A minibinder against a DUF4145 domain-containing protein

The target was a DUF4145 domain-containing protein from Pseudomonadota, possibly a single domain of it, and the starting design was a helical minibinder of 64 residues. All structures and outcomes here were computed rather than measured, with each effect inferred by comparing predicted interfaces.

Target sequence: MIKKLSRRFDDLADEVLRIAETKVTKRSDFGNYDQVNEEMFDEWKVKAKSLIVKTCGNDGEHIKAFVKAEVPITMDDSYSIFKRVKPVFMAAKDDFQGGFLSSVKNLVQAELFDSELEQATELLSNGYKGPAAVVAGVVLETTLRDLCSDNSIPHAKLDKMNSDLAKASVYNKLQQKRITALADIRNSAAHGDWTSFNDDEVKEMIRDVERFLSNHLV

Starting design: SEIEEVLEFLEENMDEDDSLRALYNALKEIYPPADGNPPARFILYPLVYVARRFIRRYLRSRRR

Structure prediction before any mutation:
Amino acid sequence: MIKKLSRRFDDLADEVLRIAETKVTKRSDFGNYDQVNEEMFDEWKVKAKSLIVKTCGNDGEHIKAFVKAEVPITMDDSYSIFKRVKPVFMAAKDDFQGGFLSSVKNLVQAELFDSELEQATELLSNGYKGPAAVVAGVVLETTLRDLCSDNSIPHAKLDKMNSDLAKASVYNKLQQKRITALADIRNSAAHGDWTSFNDDEVKEMIRDVERFLSNHLV
Amino acid sequence: SEIEEVLEFLEENMDEDDSLRALYNALKEIYPPADGNPPARFILYPLVYVARRFIRRYLRSRRR
């Protein structure tokens, strides 16, 4: 998701350069005016606006600025409008690719966690239940750290963060109990005790961590 | 090597964080191979990648 959205920003930025190259100066009875290829520019505007809404939000400052900038004013030519919308698009691109948008943080984290849980599944299917449990446990702890940060709760050991998040009503006591059970597996793995859990318990752990992620980081 | 760099960091810091200790134990299960069969790269390198990503997060959380 993030790589595709970032590539789309790059592609539309390249189109900006091509649109600029279509600039022509024309004469009229009222003076000279500048045009860009209007079909190319109109198509680009639709794509850029759609991308800004998807990445920066439908009510954010980027889309508001873009819509304002695209409105023709007296004596505007298409080049003048192009010059006005270009910096708004570039600002949205920079904010997205620089990681300053909260939606980017969530998308990046979800994509990375899905990849790590796929690796845990692969480890388990190849007979490495211990390493699989460790990977799932690392994802769980990192998710709790992120939730703590989002709720102004200090980072701590996994069991403390789990308790603090439930106390703050980030999730209920049933979820706290589920996370405690997952933490027991990770803690056993951290102390080298691979015999306290079996393959089926690790498979269920991976599924439970994935479900927790989908409920709290999507 | 990249694997050895990760293991060295984990060994030096694992007493301070349970996830670092867990990652160290997981990597030591696979590397170096005990039975003379090299671990498949599709098993070892993804685990090294997970460890490196966690180490980066760990270092950011240490306020330096």

The binder laid its second and third helices against a mostly helical face of the target. On helix 2, Ala22, Leu23, Ala26, Glu29 and Ile30 covered a patch formed by the target's Tyr128, Pro131, Val134, Val138 and Ala190. Ser19 hydrogen bonded to target Glu141 and Arg186, Asn25 to the backbone of target Ala190, and Asp17, in the preceding loop, paired with target Arg145. Helix 3 ran from Ile43, against target Leu123, Asn126 and Tyr128, through Pro46, Val50, Arg53 and Phe54 to Arg57, against target Thr142. Every substitution below was made in the binder, and each variant was built on the running best and compared with it.

Changing glutamate 29 to glycine, in helix 2, made the modelled interface deteriorate. The glutamate had rested on the target's Pro131, whereas glycine kept no consistent contact. Losing that packing, along with glycine's low helix propensity, probably accounted for the decline. The starting design remained the running best.

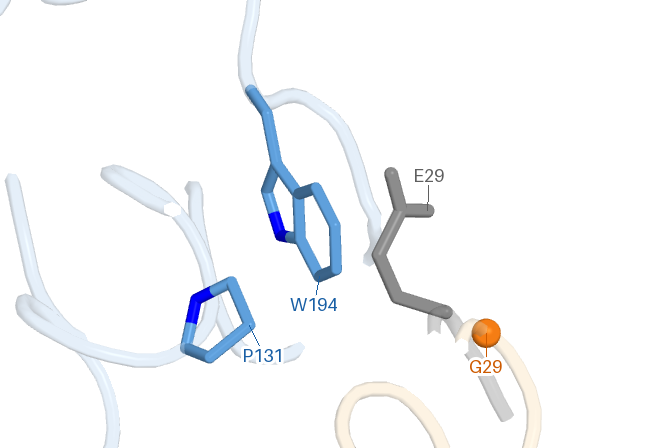
Glutamate 29 to glycine beside target Pro131 and Trp194, with the old side chain in gray, the new one in orange and the target's residues in blue. The close-ups each come from a single predicted structure, whose polar contacts are dashed; some don't hold up in repeat predictions, and the text doesn't count them.

With leucine 23 changed to valine, the binder was predicted to bind much more weakly. Leucine had packed against the target's Val134 and Val138, which the shorter valine only grazed. Binder Arg57 also moved from target Thr142 to the like-charged Arg145. This hydrophobic patch appeared to need leucine's reach, and the variant was dropped.

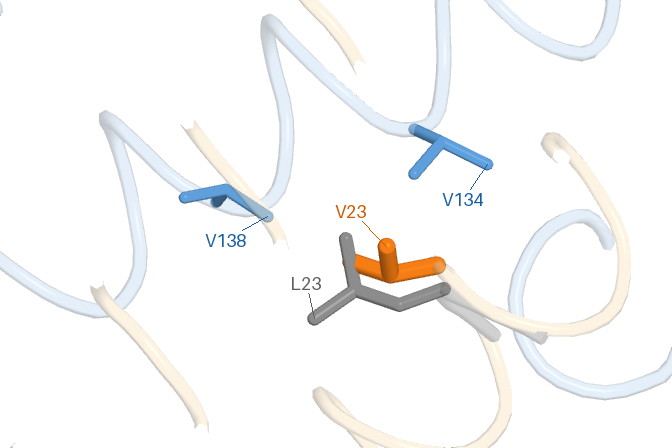
Leucine 23 to valine near target Val134 and Val138, with the old binder laid onto the new pose.

Alanine 26 to methionine, valine 50 to glutamine and phenylalanine 54 to tyrosine together gave what was expected to be a far weaker binder. Met26 still lay on the target's Pro131 and Val134, and Tyr54 kept target Val138 while adding a hydrogen bond to Arg145. Gln50, however, lost valine's packing on target Val135 and only brushed Glu116 and Gln119. The pose shifted, taking binder Glu29 and Pro46 off their partners. Extra bulk at 26 or polarity at 50 could have been responsible, but the effects were not separable, and the set was discarded.

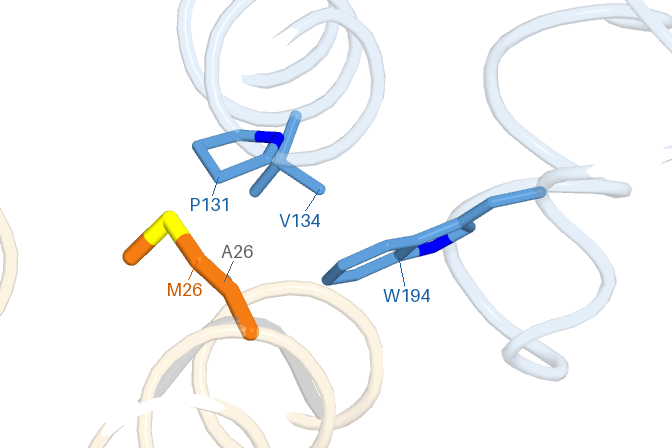
Alanine 26 to methionine among target Pro131, Val134 and Trp194, with the old binder laid onto the new pose.

Aspartate 18 to valine, paired with arginine 53 to glutamine, was predicted to be severely damaging. The variant could not be placed reliably on the target, so its contacts were unknown. Asp18 had lain loosely by target Arg186, Asn187 and Ala190, while Arg53 had packed on target Leu112 and formed a salt bridge with Glu116. Neutral glutamine cannot form that bridge, and valine is a poor partner for polar neighbours, so either change might have contributed. Neither was kept.

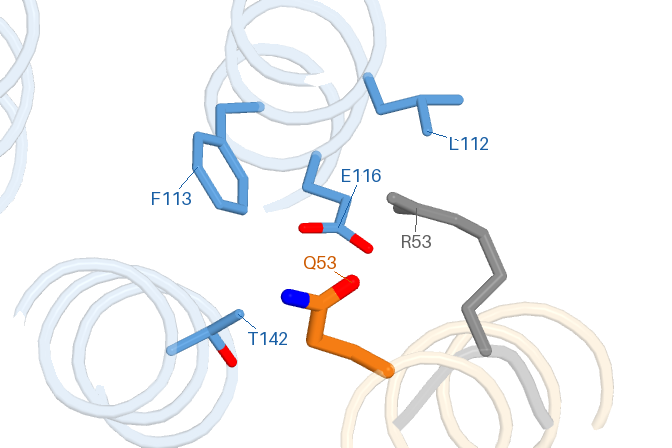
Arginine 53 to glutamine near target Leu112, Phe113, Glu116 and Thr142, with the variant laid onto the earlier design's pose.

The combination of serine 19 to histidine, proline 46 to serine and valine 50 to threonine was expected to reduce affinity. His19 preserved the hydrogen bonds to the target's Glu141 and Arg186, and both Ser46 and Thr50 hydrogen bonded to target Gln119. In the shifted pose, though, position 50 no longer packed on target Val135, and binder Leu23 lost target Val138. The new polar contacts may not have repaid the lost hydrophobic packing. The running best was unchanged.

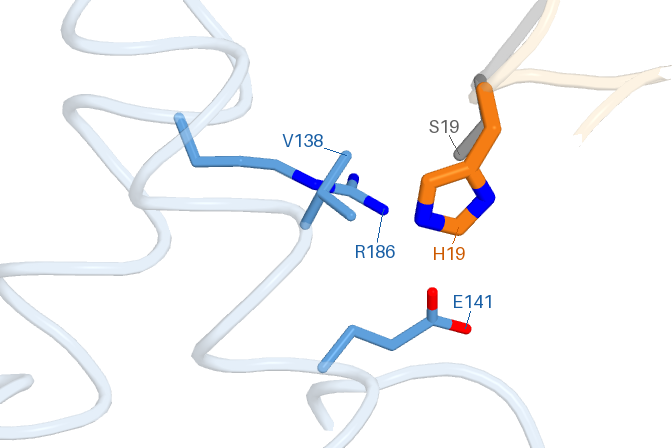
Serine 19 to histidine near target Val138, Glu141 and Arg186, with the old binder laid onto the new pose.

When asparagine 25 to isoleucine, alanine 26 to proline and serine 61 to alanine were combined, the modelled interface deteriorated sharply. No dependable pose emerged. Asn25 had hydrogen bonded to the backbone of target Ala190, Ala26 had sat on target Pro131 and Val134, and Ser61 had been peripheral. Proline was a natural suspect, since it breaks backbone hydrogen bonding within a helix, but it was not tested alone. All three were rejected.

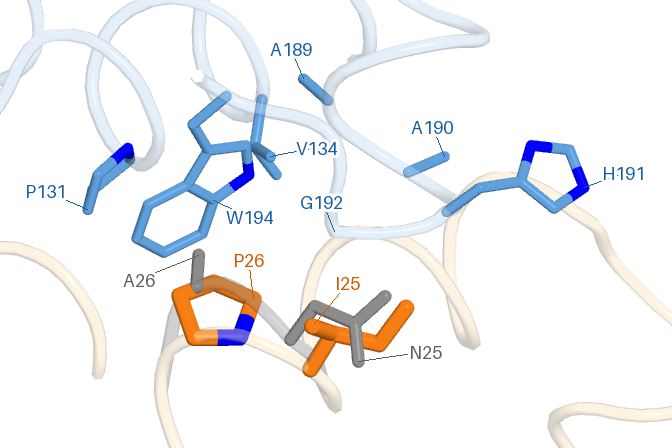
Asparagine 25 to isoleucine and alanine 26 to proline, facing target Pro131, Val134, Ala190, His191 and Trp194.

Alanine 22 to valine was expected to make a much weaker binder, and the complex could no longer be modelled with confidence. Alanine's methyl group had fitted against the target's Val134 and Ala190. A branched side chain probably had no room there and held helix 2 away from the surface. The substitution was not retained.

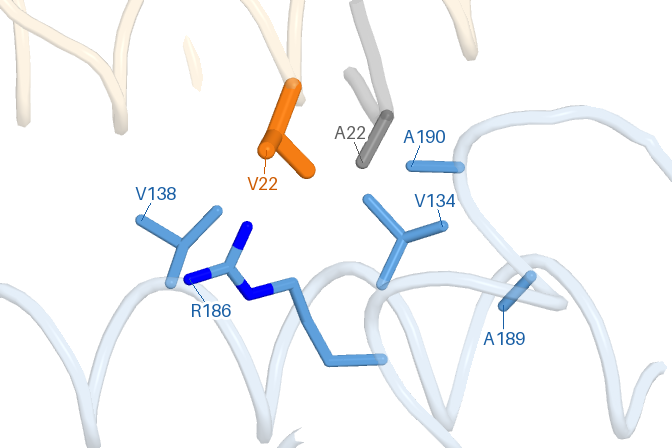
Alanine 22 to valine amid target Val134, Val138, Arg186, Ala189 and Ala190.

Alanine 22 to glycine was predicted to tighten binding. In place of the methyl packing on target Val134 and Ala190, Gly22 made a backbone-to-backbone hydrogen bond with Ala190. Binder Asp18 gained a salt bridge to target Arg186, and binder Arg21 reached target His191. Removing the side chain seemed to let the helix settle closer, which also fitted the valine result. This variant became the running best.

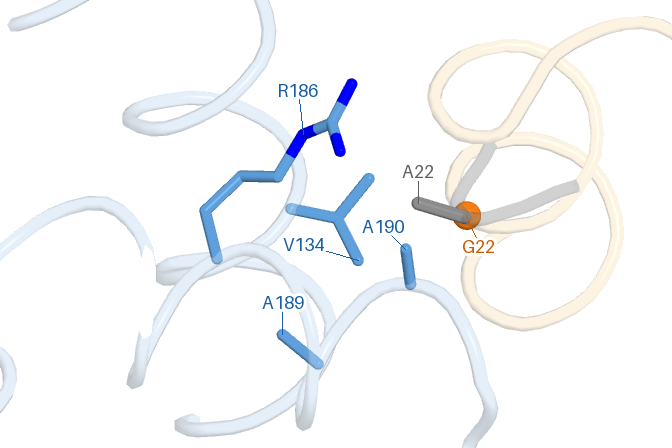
Alanine 22 to glycine beside target Val134, Arg186, Ala189 and Ala190.

Reversing a charge, glutamate 29 to arginine, was expected to lower affinity. Glu29 by now packed on the target's Tyr128, Pro131 and Trp194, and arginine touched the same residues, so the contacts did not explain the difference. Glutamate stayed.

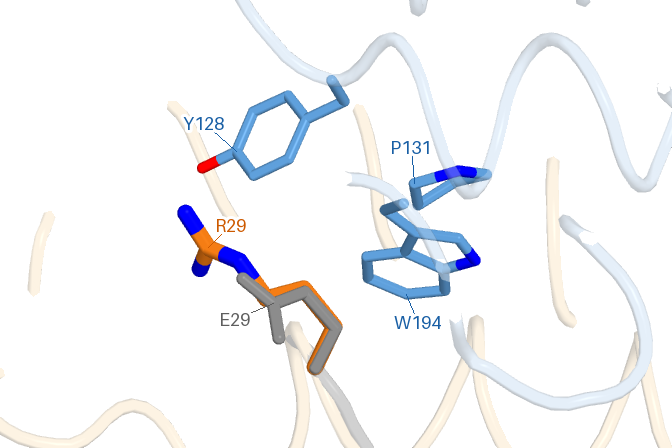
Glutamate 29 to arginine against target Tyr128, Pro131 and Trp194, with the old binder laid onto the new pose.

Isoleucine 30 to valine was predicted to be tolerated, with no real change. The smaller residue held on to target Tyr128 but lost Pro131, and a shift in pose brought binder Leu47 onto target Leu123. The loss and gain may have cancelled. With no advantage to the change, isoleucine was retained.

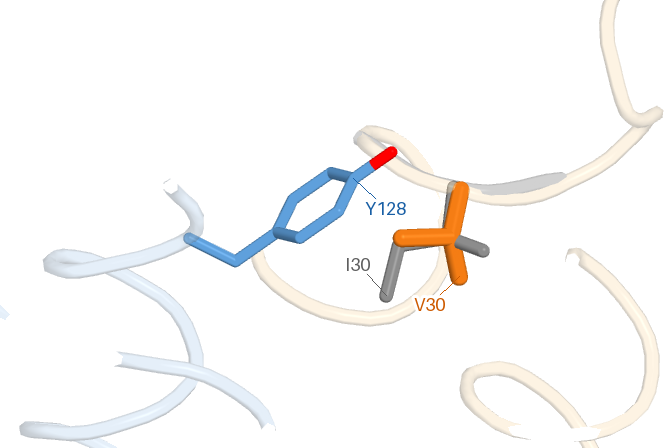
Isoleucine 30 to valine next to target Tyr128, with the old binder laid onto the new pose.

Introducing aspartate 18 to leucine, asparagine 25 to leucine and isoleucine 30 to leucine at once was predicted to weaken binding greatly. No trustworthy pose was found. The leucines could supply neither Asp18's salt bridge to target Arg186 nor Asn25's side-chain hydrogen bond to the target backbone at Ala190, and the branching changed where Ile30 had met target Tyr128 and Pro131. This variant could not show which mattered, and it was set aside.

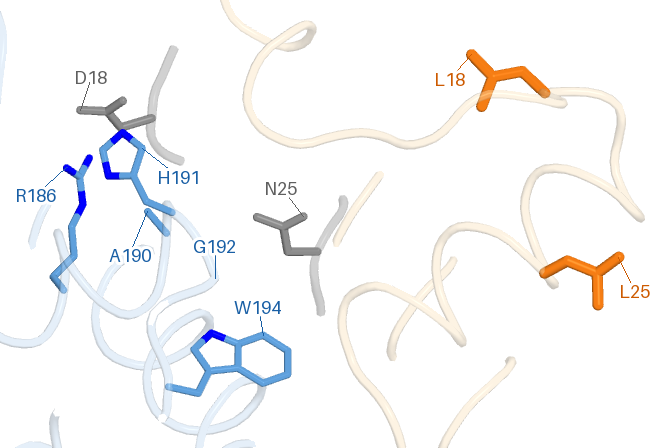
Aspartate 18 to leucine and asparagine 25 to leucine near target Arg186, Ala190, His191 and Trp194, with the variant laid onto the earlier design's pose.

Proline 46 to asparagine, in helix 3, left the modelled interface essentially unchanged. Asparagine lay against the target's Gln119 just as proline had, suggesting that this contact did not depend on the ring. The substitution was not carried forward.

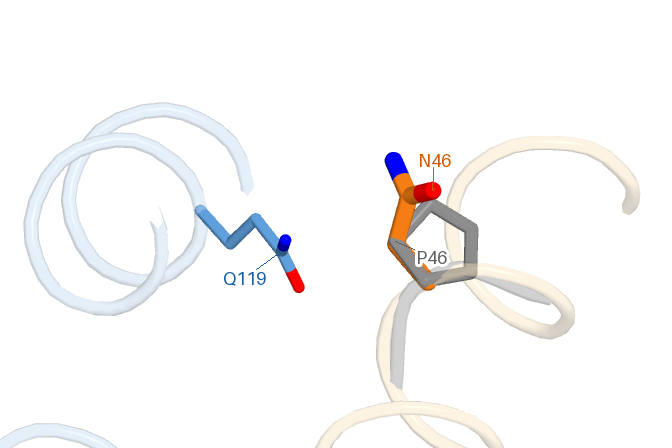
Proline 46 to asparagine beside target Gln119.

A variant carrying aspartate 18 to glutamate, glycine 22 to alanine and phenylalanine 54 to methionine was expected to be a weaker binder. Glu18 formed salt bridges with the target's Lys157 and Arg186, and Met54 still covered target Val138. Ala22, however, traded the backbone hydrogen bond with target Ala190 for its former packing, and as the pose shifted, binder Ser19 lost target Arg186 and binder Arg21 lost target His191. The earlier comparison of alanine with glycine made position 22 a likely contributor. The running best stood.

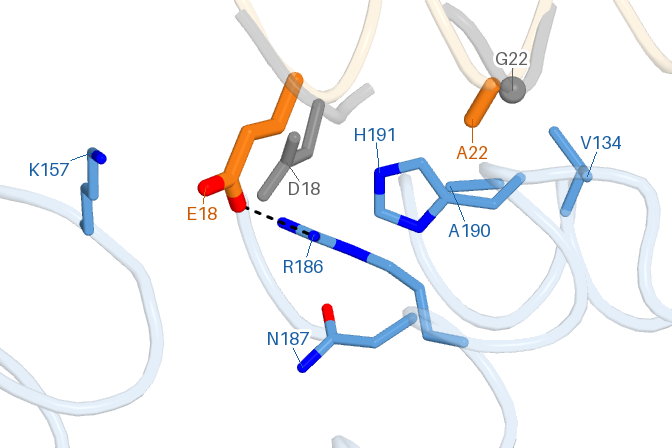
Aspartate 18 to glutamate and glycine 22 to alanine, with target Val134, Lys157, Arg186, Ala190 and His191.

With proline 39 to arginine and phenylalanine 54 to tyrosine, both in helix 3, the modelled interface improved. Pro39 had made no lasting contact, and Arg39 only skimmed target Asn126. Tyr54 kept the ring's packing on target Val138 and added a hydrogen bond to Arg145, while binder Arg53 gained packing against target Glu116. Tyrosine plausibly suited this boundary between nonpolar and charged surface, although it was never isolated and had not rescued the earlier variant containing Met26 and Gln50. Both substitutions entered the running best.

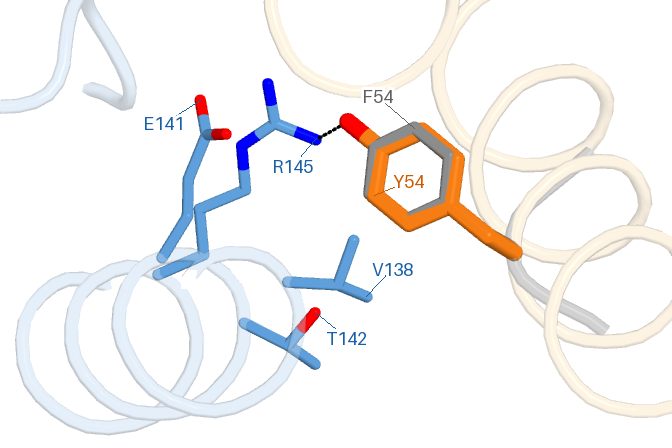
Phenylalanine 54 to tyrosine among target Val138, Glu141, Thr142 and Arg145.

Arginine 21 to histidine, isoleucine 43 to leucine and proline 46 to glycine were jointly expected to enhance affinity. His21 kept target His191 but gave up Ala190. Leu43 retained the target's Leu123, Asn126 and Tyr128 and also reached Glu122, whereas Gly46 made only glancing contact with target Phe113 and Gln119. The pose shifted, and binder Tyr49 came to rest on target Val108. A better seating of helix 3 may have been the reason, though no single change could be credited. All three were adopted.

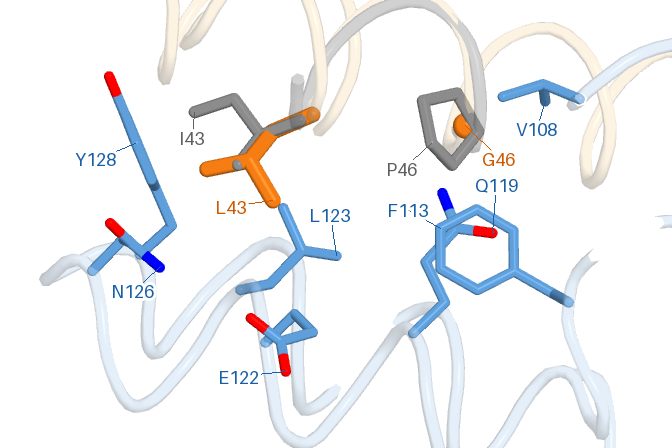
Isoleucine 43 to leucine and proline 46 to glycine near target Val108, Phe113, Gln119, Glu122, Leu123, Asn126 and Tyr128, with the old binder laid onto the new pose.

Asparagine 25 to leucine, on its own, was predicted to bind about as tightly as the running best. The hydrogen bond to the backbone of target Ala190 gave way to packing on target His191 and Trp194, and binder Ser19 regained its hydrogen bond to target Arg186. Nonpolar contact could apparently stand in for the polar one here. Asparagine was kept.

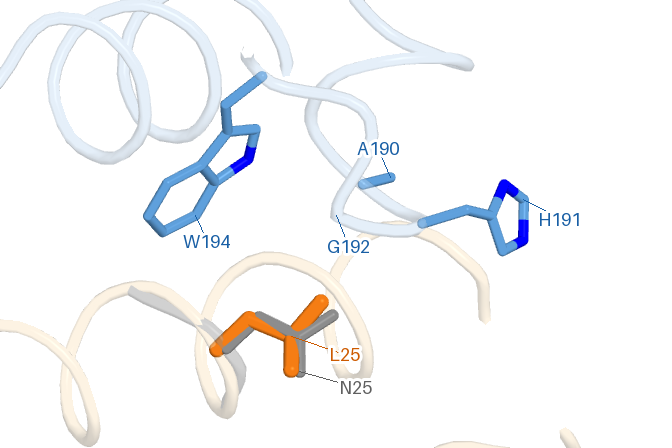
Asparagine 25 to leucine near target Ala190, His191, Gly192 and Trp194.

Aspartate 18 to leucine together with isoleucine 30 to leucine was predicted to be highly damaging, and the binding pose became uncertain. Asp18 had been making a salt bridge to the target's Arg186 and a hydrogen bond to His191, neither of which a leucine side chain can offer. That loss was a reasonable explanation, but a poor fit of Leu30 against target Tyr128 and Pro131 could not be excluded. The pair was rejected.

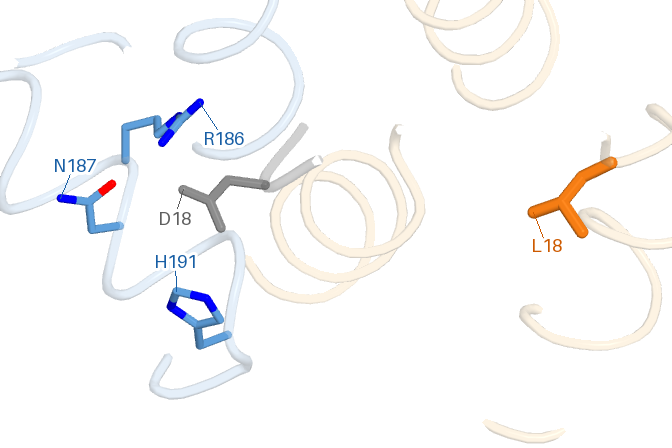
Aspartate 18 to leucine near target Arg186, Asn187 and His191, with the variant laid onto the earlier design's pose.

Combining aspartate 18 to leucine, leucine 20 to valine and isoleucine 30 to leucine was expected to reduce affinity drastically. Again there was no credible pose. Leu20 had no regular contact with the target, and shortening it did not make up for the other two substitutions, whose separate effects remained unresolved. The running best was retained.

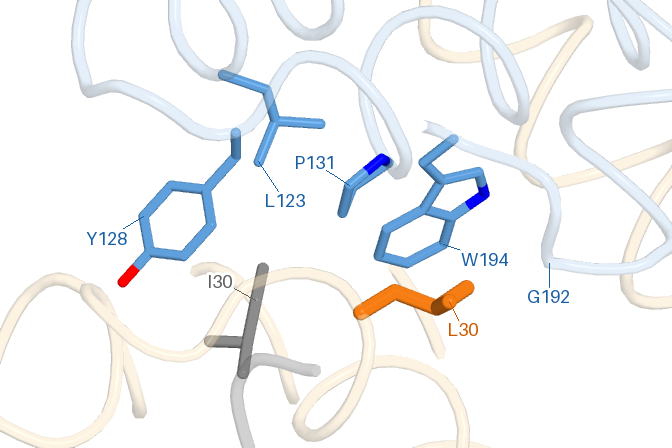
Isoleucine 30 to leucine near target Leu123, Tyr128, Pro131, Gly192 and Trp194, with the variant laid onto the earlier design's pose.

The best design overall therefore carried His21, Gly22, Arg39, Leu43, Gly46 and Tyr54. It had a confidently modelled interface and was predicted to bind much more tightly than the starting design.

Final design: SEIEEVLEFLEENMDEDDSLHGLYNALKEIYPPADGNPRARFLLYGLVYVARRYIRRYLRSRRR

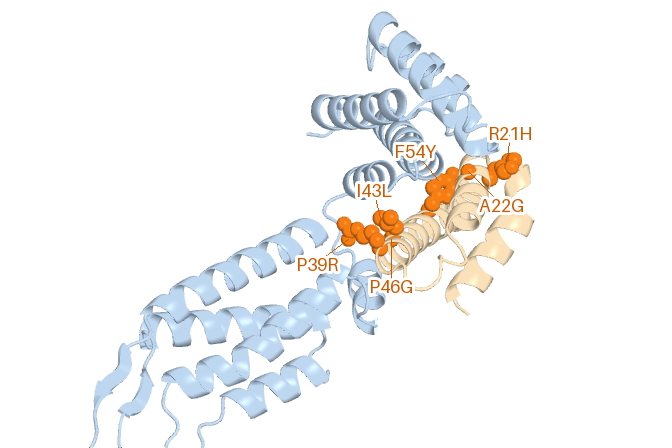
The whole final complex, with the target in pale blue, the binder in pale orange and the side chains that differ from the start as orange spheres.

For this target, the predictions favored a close-lying helix 2, with glycine at 22 against the backbone of target Ala190 and leucine at 23 reaching target Val134 and Val138. Glutamate at 29 was preferred to glycine or arginine, and isoleucine or valine served at 30, beside target Tyr128. Position 25 accepted asparagine or leucine. With less certainty, since these positions changed only in combinations, the predictions favored aspartate at 18 facing target Arg186 and a small alanine at 26.

On helix 3, the favored design placed leucine at 43 against target Leu123 and Tyr128, valine at 50 on target Val135, and tyrosine at 54 between target Val138 and Arg145. Its Arg39, Arg53 and Arg57 paired with the target's Glu122, Glu116 and Asp146, respectively, while position 46 seemed permissive. The predictions argued most clearly against a branched side chain at 22 or a shortened one at 23. They also disfavored combinations containing a hydrophobic residue at 18, methionine or proline at 26, leucine at 30, a polar residue at 50 or glutamine at 53.